The starting design is a 63-residue helical minibinder that lays its first and third helices against a peptidase inhibitor family I36 protein from Streptomyces.

Target sequence: MIRRRIACLALLTSAVTATGMATASAAPGDTMNMCGSQLTPAGYVDTQWWNSWSCGSGTFNPNMKQIKQLTGYPVGTEVNACASTWPPAGWTITRSYYSGACRYSAVPSFDPNSWTLRRTS

Starting binder sequence: DPKIRMLQKLNARFQRLVERGEISEEALEALKEELRRSGIFSSAELKMVYFQLWQAYRRAKAQ

Predicted starting complex, target first:
């Protein structure tokens, strides 16, 4: 008797035909956008930052972010995330690197701004 | 890579404090001070991590 909640969710991802037609209603990896000034909810990480004037105007500073749900991924899953969100419980940092998608600072830099996170528990 | 090990250590300690219900502004300041005392992070890196820890603290207190 095997508890495979994760296998069910992972296997629902069809190849090309899964373009927005996945049968799982709420799955790990679901994303949404929010203004950067809002606190990222528990269980989510930031995965991309950009400027959107719907979150404020008069600057090119990044002010909007994409967040991704990590709740429900199996142990051993790796996810790349912006270093603007502290890792959720059960996840650890395995790599630190630079990504253009994660320029969340107003100060231009090529310093590391991204993490690979691995679920360990 | 000493930076990653320090971040892993801080994360483990932060998560234990949250799990035990012991997270507080004082506990957060202690984590920040340990990070600063390590001497392996630049001022810019420290500012970034302080901001992230503050947000994580707010999230933990809101639950």
């Amino acid at each position: 008797m095997i508890r495979r909640r994760i296998a069910c969710l992972a296997l629902l991802t069809s190849a090309v035909t899964a373009t927005g037609m996945a049968t799982a209603s709420a799955a790990p990896g679901d994303t949404m956008n929010m203004c950067g000034s809002q606190l990222t909810p528990a269980g989510y990480v930031d995965t991309q930052w950009w400027n959107s004037w719907s979150c404020g105007s008069g600057t090119f500073n990044p002010n909007m972010k994409q967040i991704k749900q990590l709740t429900g991924y199996p142990v051993g899953t790796e996810v790349n995330a912006c270093a603007s969100t502290w890792p959720p419980a059960g996840w650890t940092i395995t790599r630190s690197y630079y990504s253009g998608a994660c320029r969340y600072s107003a100060v231009p830099s090529f310093d590391p701004n991204s993490w690979t996170l691995r679920r360990t528990s | 890579d000493p930076k990653i090990r320090m971040l892993q250590k801080l994360n483990a300690r932060f998560q234990r404090l949250v799990e035990r219900g012991e997270i507080s502004e004082e506990a957060l300041e202690a984590l920040k001070e340990e990070l600063r005392r390590s001497g392996i992070f630049s001022s810019a890196e420290l500012k970034m991590v302080y901001f992230q820890l503050w947000q994580a603290y707010r999230r933990a207190k809101a639950q």

The two helices meet around the target's loop residue Trp86, which touches the binder's Leu7, Leu10, Asn11, Phe14, Val49, Leu53 and Ala56. Helix 1 also runs along the target strand carrying Ile93, Arg95 and Ser96, while helix 3 stretches from the target's Tyr104 to its Leu39 loop.

All structures and effects here come from computation, with nothing measured in the lab. Each round mutates the parent, the best design so far, and mutations carry forward only when the variant beats it.

## Round 1: Gln55 and Arg59

The first variant has phenylalanine in place of Gln55 and valine in place of Arg59, both in helix 3. Both original residues lean on the target's Leu39, and the arginine also touches Pro41 and hydrogen-bonds to the Thr40 backbone.

Predicted binding is greatly reduced, and the binder cannot be placed reliably. Valine's side chain cannot supply that hydrogen bond, though the bulky phenylalanine could also be responsible.

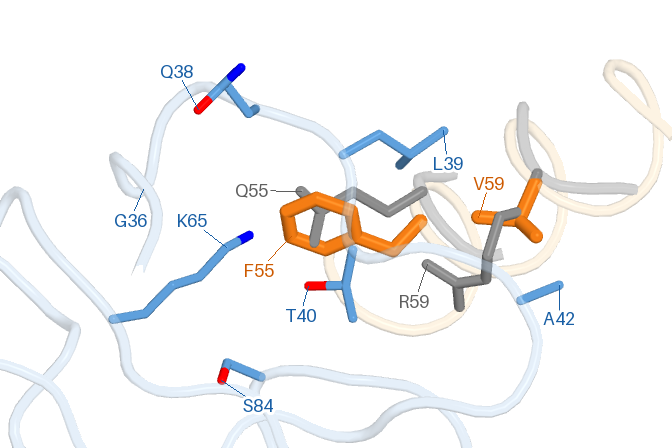
Valine in place of Arg59 and phenylalanine in place of Gln55, overlaid on the parent's pose near target Leu39 and Thr40, with old side chains gray, new ones orange and target residues blue. Each close-up shows one of several predicted models, with close polar atoms joined by dashes; the description keeps to bonds found in a majority of the models.

## Round 2: Val49 and Arg59

Next come isoleucine in place of Val49, which touches the target's Trp86, and glycine in place of Arg59, the link to the Leu39 loop.

The pair is predicted to destabilize the complex severely, leaving no trustworthy pose. Glycine removes the whole side chain and tends to loosen helices, while isoleucine might crowd Trp86.

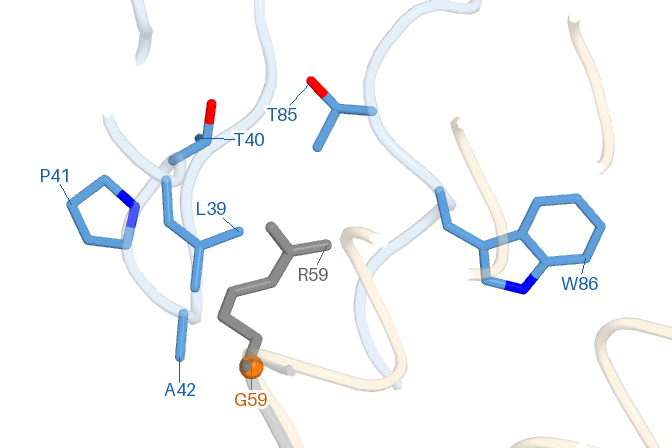
Glycine in place of Arg59, overlaid on the parent's pose beside target Leu39, Thr40 and Pro41.

## Round 3: Asn11 and Arg58

This round puts isoleucine in place of Asn11 and tyrosine in place of Arg58. From helix 1, the asparagine touches the target's Trp86 and Pro87 and hydrogen-bonds to Trp86 and the Trp91 backbone. The arginine rests against target Leu39.

Predicted binding is essentially unchanged, so the parent stays. Ile11 still touches Trp86 and Tyr58 still touches Leu39. The asparagine's hydrogen bonds disappear, but the binder's Gln52 gains one to Trp86, so gains and losses may cancel.

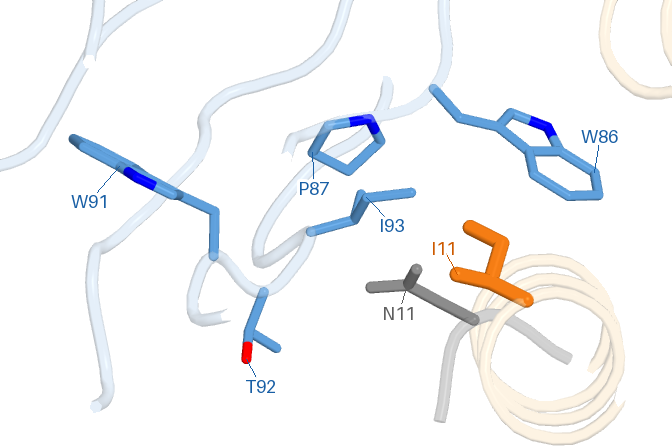
Isoleucine in place of Asn11, next to target Trp86, Pro87 and Trp91.

## Round 4: Gln8 and Asn11

Helix 1 receives tyrosine in place of Gln8 and serine in place of Asn11. The glutamine hydrogen-bonds to the target's Ile93 backbone, and the asparagine to Trp86 and Trp91.

Predicted binding drops sharply, and the model settles on no dependable arrangement. Serine may be too small to cover Trp86, or tyrosine poorly shaped to reach the strand's backbone.

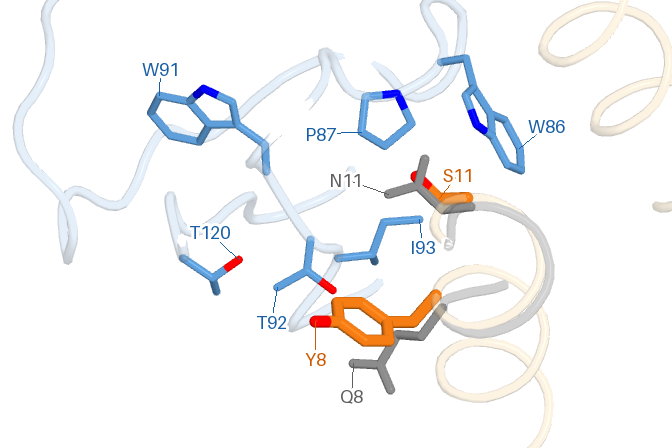
Serine in place of Asn11 and tyrosine in place of Gln8, overlaid on the parent's pose near target Trp86, Trp91 and Ile93.

## Round 5: Ala44 and Met48

Helix 3 takes serine in place of Ala44 and glutamine in place of Met48. The alanine has no lasting target contact, while the methionine lies against the target's Tyr104.

Predicted binding is improved, and this variant becomes the parent. Ser44 also makes no consistent contact and Gln48 only grazes Tyr104, so the contacts do not explain the gain. Polar side chains may simply suit this edge of the interface.

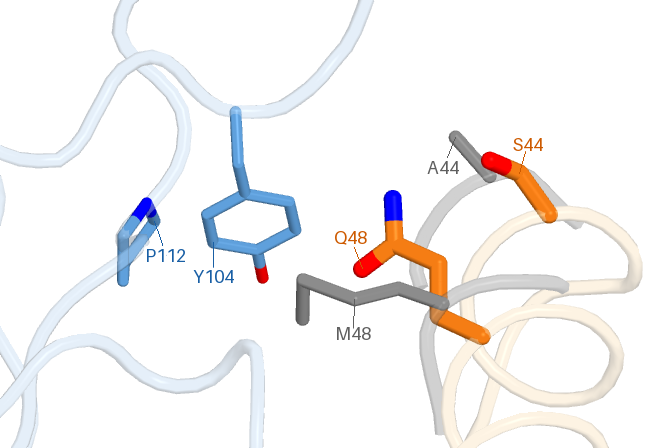
Glutamine in place of Met48 and serine in place of Ala44, with target Tyr104 and Pro112.

## Round 6: Gln15 and Arg59

Here the mutations are isoleucine in place of Gln15 and phenylalanine in place of Arg59. Gln15, in helix 1, touches the target's Ala89 and hydrogen-bonds to the Pro87 backbone, much as Arg59 does to Thr40.

Together they are predicted to destabilize the complex greatly, and the pose becomes uncertain. Neither nonpolar side chain can hydrogen-bond to a backbone, which may leave both helices less firmly anchored.

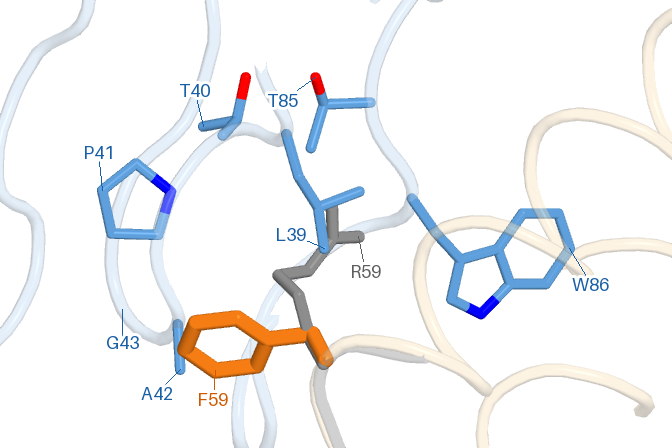
Phenylalanine in place of Arg59, overlaid on the parent's pose by target Leu39, Thr40 and Pro41.

## Round 7: Asn11

A single mutation puts tryptophan in place of Asn11, which nestles among the target's Trp86, Pro87 and Trp91.

Predicted binding is much reduced, with no convincing placement of the binder. The large indole ring probably cannot fit the space that asparagine occupies.

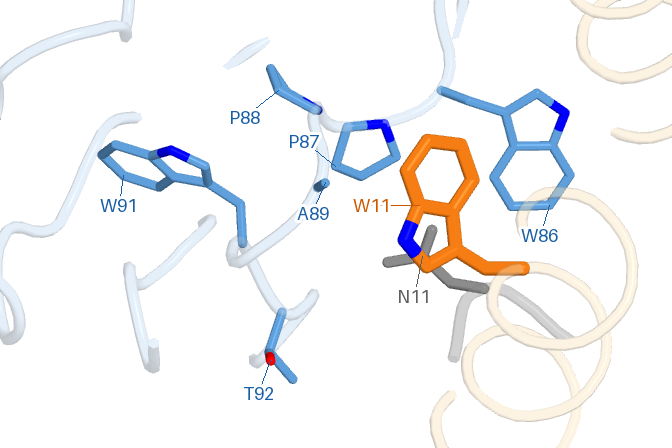
Tryptophan in place of Asn11, beside target Trp86, Pro87 and Trp91.

## Round 8: Leu53 and Arg59

This variant carries phenylalanine in place of Leu53, a helix 3 contact of the target's Trp86, and glutamine in place of Arg59, the partner of target Thr40.

The result is a steep fall in predicted binding and an unresolved pose. Glutamine can donate a hydrogen bond but may lack arginine's reach, and phenylalanine may overfill the space beside Trp86.

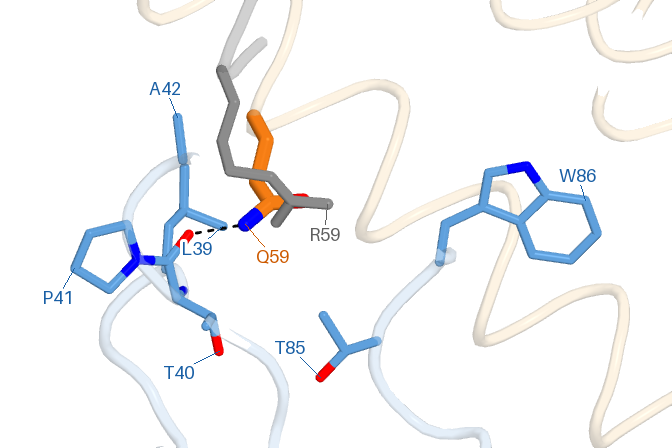
Glutamine in place of Arg59, near target Leu39, Thr40 and Pro41.

## Round 9: Gln8 and Leu53

Threonine in place of Gln8 accompanies phenylalanine in place of Leu53. The original residues meet the target's Ile93 backbone and Trp86, respectively.

This combination is predicted to destabilize the complex heavily, and no reliable pose emerges. Threonine may be too short to reach the strand, but Phe53, shared with round 8, is also a suspect.

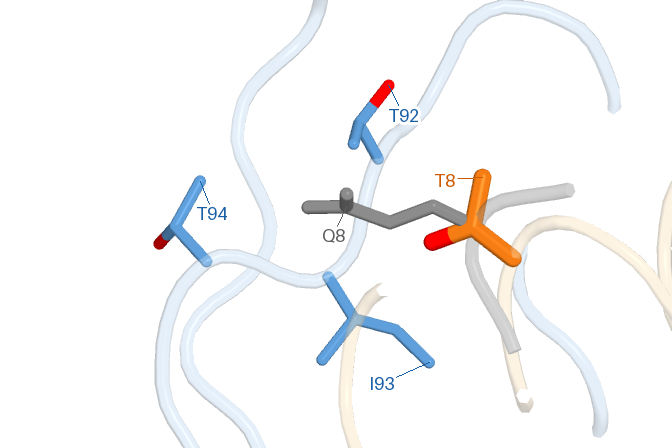
Threonine in place of Gln8, alongside target Thr92, Ile93 and Thr94.

## Round 10: Asn11 and Gln63

Isoleucine in place of Asn11 is now paired with leucine in place of Gln63. The asparagine hydrogen-bonds to the target's Trp86 and Trp91, while the glutamine, at the binder's tail, just brushes target Ala42.

Predicted binding is greatly improved, and both mutations join the parent. Ile11 rests on Trp86, and Leu63 has no persistent target contact. The binder's Leu7 shifts from Trp86 to Trp115, Gln15 lets go of Pro87 and Ala89, and Glu45 approaches the like-charged target Asp111.

A medium-sized hydrophobic side chain plausibly suits the tryptophan ring. Yet Ile11 brought no net gain in round 3, with a different partner and parent, so it cannot take sole credit.

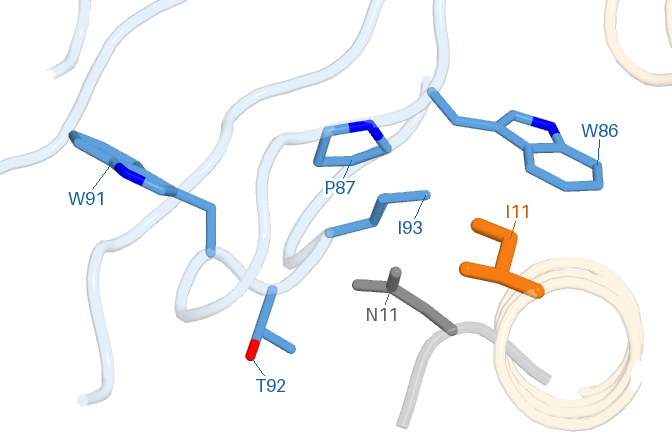
Isoleucine in place of Asn11, with target Trp86, Pro87 and Ile93.

## Round 11: Gln55 and Ala56

Helix 3 gets leucine in place of Gln55 and threonine in place of Ala56. In this parent, the glutamine skims the target's Gly36, Leu39 and Ser84, and the alanine sits against Trp86.

Predicted binding is reduced drastically, and the binder's position is left in doubt. Branched threonine may not fit where a methyl group meets Trp86, though the leucine could contribute too.

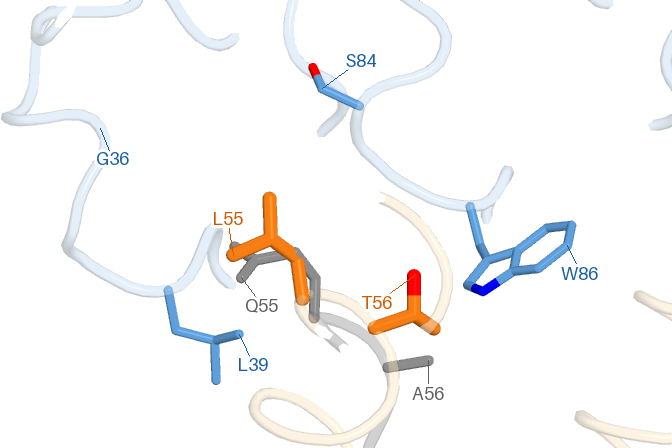
Leucine in place of Gln55 and threonine in place of Ala56, near target Leu39, Ser84 and Trp86.

## Round 12: Gln48 and Arg58

This round tests alanine in place of Gln48 and tyrosine in place of Arg58. By now Gln48 touches the target's Tyr104 and Asn113 and hydrogen-bonds to Tyr104 and the Pro112 backbone. Arg58 touches target Leu39 and hydrogen-bonds to the Ser37 backbone.

The mutations are predicted to destabilize the complex strongly. Ala48 keeps only a simple contact with Tyr104, Tyr58 holds nothing steadily, and the binder's Phe51 loses Ser84 and Tyr104. Helix 3 has probably lost support at both ends.

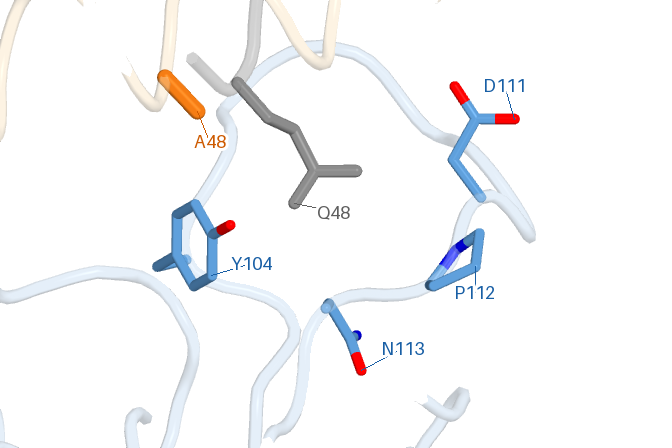
Alanine in place of Gln48, by target Tyr104, Pro112 and Asn113.

## Round 13: Ile11 and Leu53

Two residues touching the target's Trp86 change, with proline in place of Ile11 and alanine in place of Leu53.

Predicted binding suffers a large reduction. Both new residues still reach Trp86, though the binder's Leu7 loses target Ile93. The smaller side chains probably cover the ring less fully, and proline may distort helix 1.

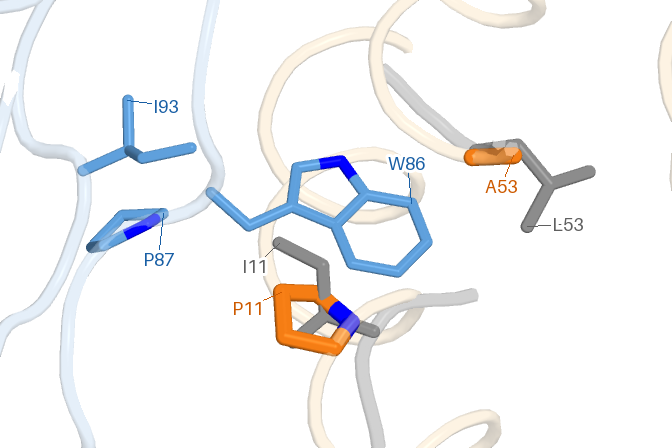
Proline in place of Ile11 and alanine in place of Leu53, with target Trp86, Pro87 and Ile93.

## Round 14: Arg59

The only mutation is asparagine in place of Arg59, whose contact in this parent is the hydrogen bond to the target's Thr40 backbone.

It is predicted to destabilize the complex greatly. The binder adopts a different pose, with Asn59 against target Ala89. This isolated change suggests that arginine's long, charged side chain helps set the orientation, which fits all the earlier replacements here.

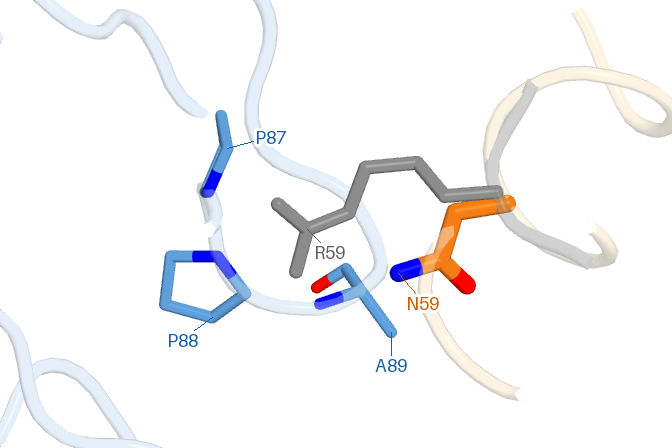
Asparagine in place of Arg59, with the parent laid onto the new pose near target Pro87, Pro88 and Ala89.

## Round 15: Phe51 and Gln52

Mid-helix 3 takes isoleucine in place of Phe51 and histidine in place of Gln52. The phenylalanine lies on the target's Ser84 and Tyr104. The glutamine touches Ala83, Trp86 and Trp115, hydrogen-bonding to Trp86 and the Ala83 backbone.

Predicted binding is sharply reduced, without a credible pose. Isoleucine lacks phenylalanine's broad aromatic face, and histidine's ring may fit poorly beside the tryptophans.

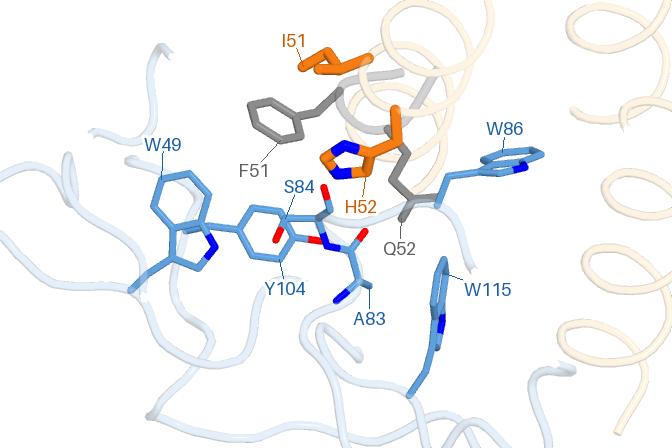
Histidine in place of Gln52 and isoleucine in place of Phe51, among target Ala83, Ser84, Trp86 and Tyr104.

## Round 16: Gln52

This variant has proline in place of Gln52, the residue that hydrogen-bonds to the target's Ala83 and Trp86 and touches Trp115.

The mutation is predicted to stabilize the complex and is kept. Pro52 nestles against Ser84, Thr85 and Trp86, and the backbone of the binder's Gln48 gains a hydrogen bond to target Tyr104. Proline usually disrupts helices, but here its compact ring seems to fit the loop. Having no amide hydrogen, it may also free the Gln48 carbonyl, one turn earlier, for that new bond.

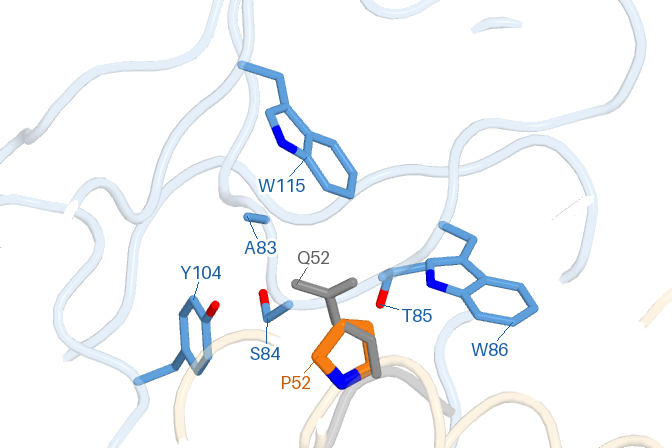
Proline in place of Gln52, beside target Ser84, Thr85 and Trp86.

## What the target wants

The round 16 design is the best overall, with a confidently modelled interface and predicted binding far better than at the start. It carries Ile11, Ser44, Gln48, Pro52 and Leu63.

Final binder sequence: DPKIRMLQKLIARFQRLVERGEISEEALEALKEELRRSGIFSSSELKQVYFPLWQAYRRAKAL

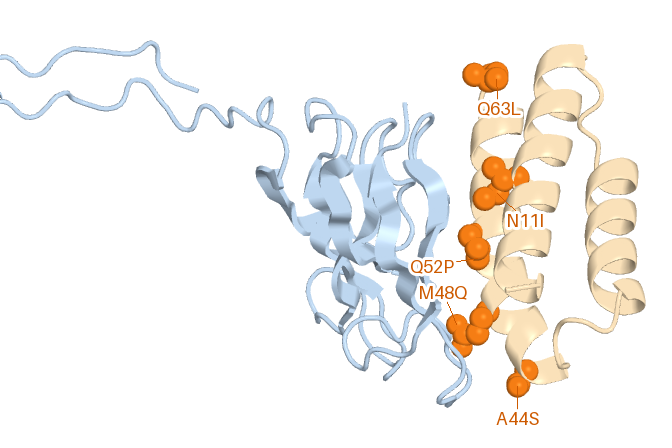
The final complex, with the target pale blue, the binder pale orange and the side chains that differ from the start as orange spheres.

The predictions favor a snug nonpolar cradle for the target's Trp86, built from the binder's Leu10, Ile11, Phe14, Pro52, Leu53 and Ala56. Beside it, the binder's Ile4 covers the Ile93 strand, Leu7 meets Trp115, and aromatic Phe51 spans Trp49, Ser84 and Tyr104.

Around that core, they favor hydrogen bonds from both ends of helix 3. Ser44 now reaches the target's Asp111, Gln48 holds Tyr104, and the long side chains of Arg58 and Arg59 reach the Ser37 and Thr40 backbones.

The clearest things to avoid are tryptophan at position 11 and replacing Arg59, since every variant that lost this arginine is predicted to bind far worse. Variants altering Gln8, Phe51, Leu53, Gln55 or Ala56 also fare poorly, but always with a second mutation, so those warnings are less certain.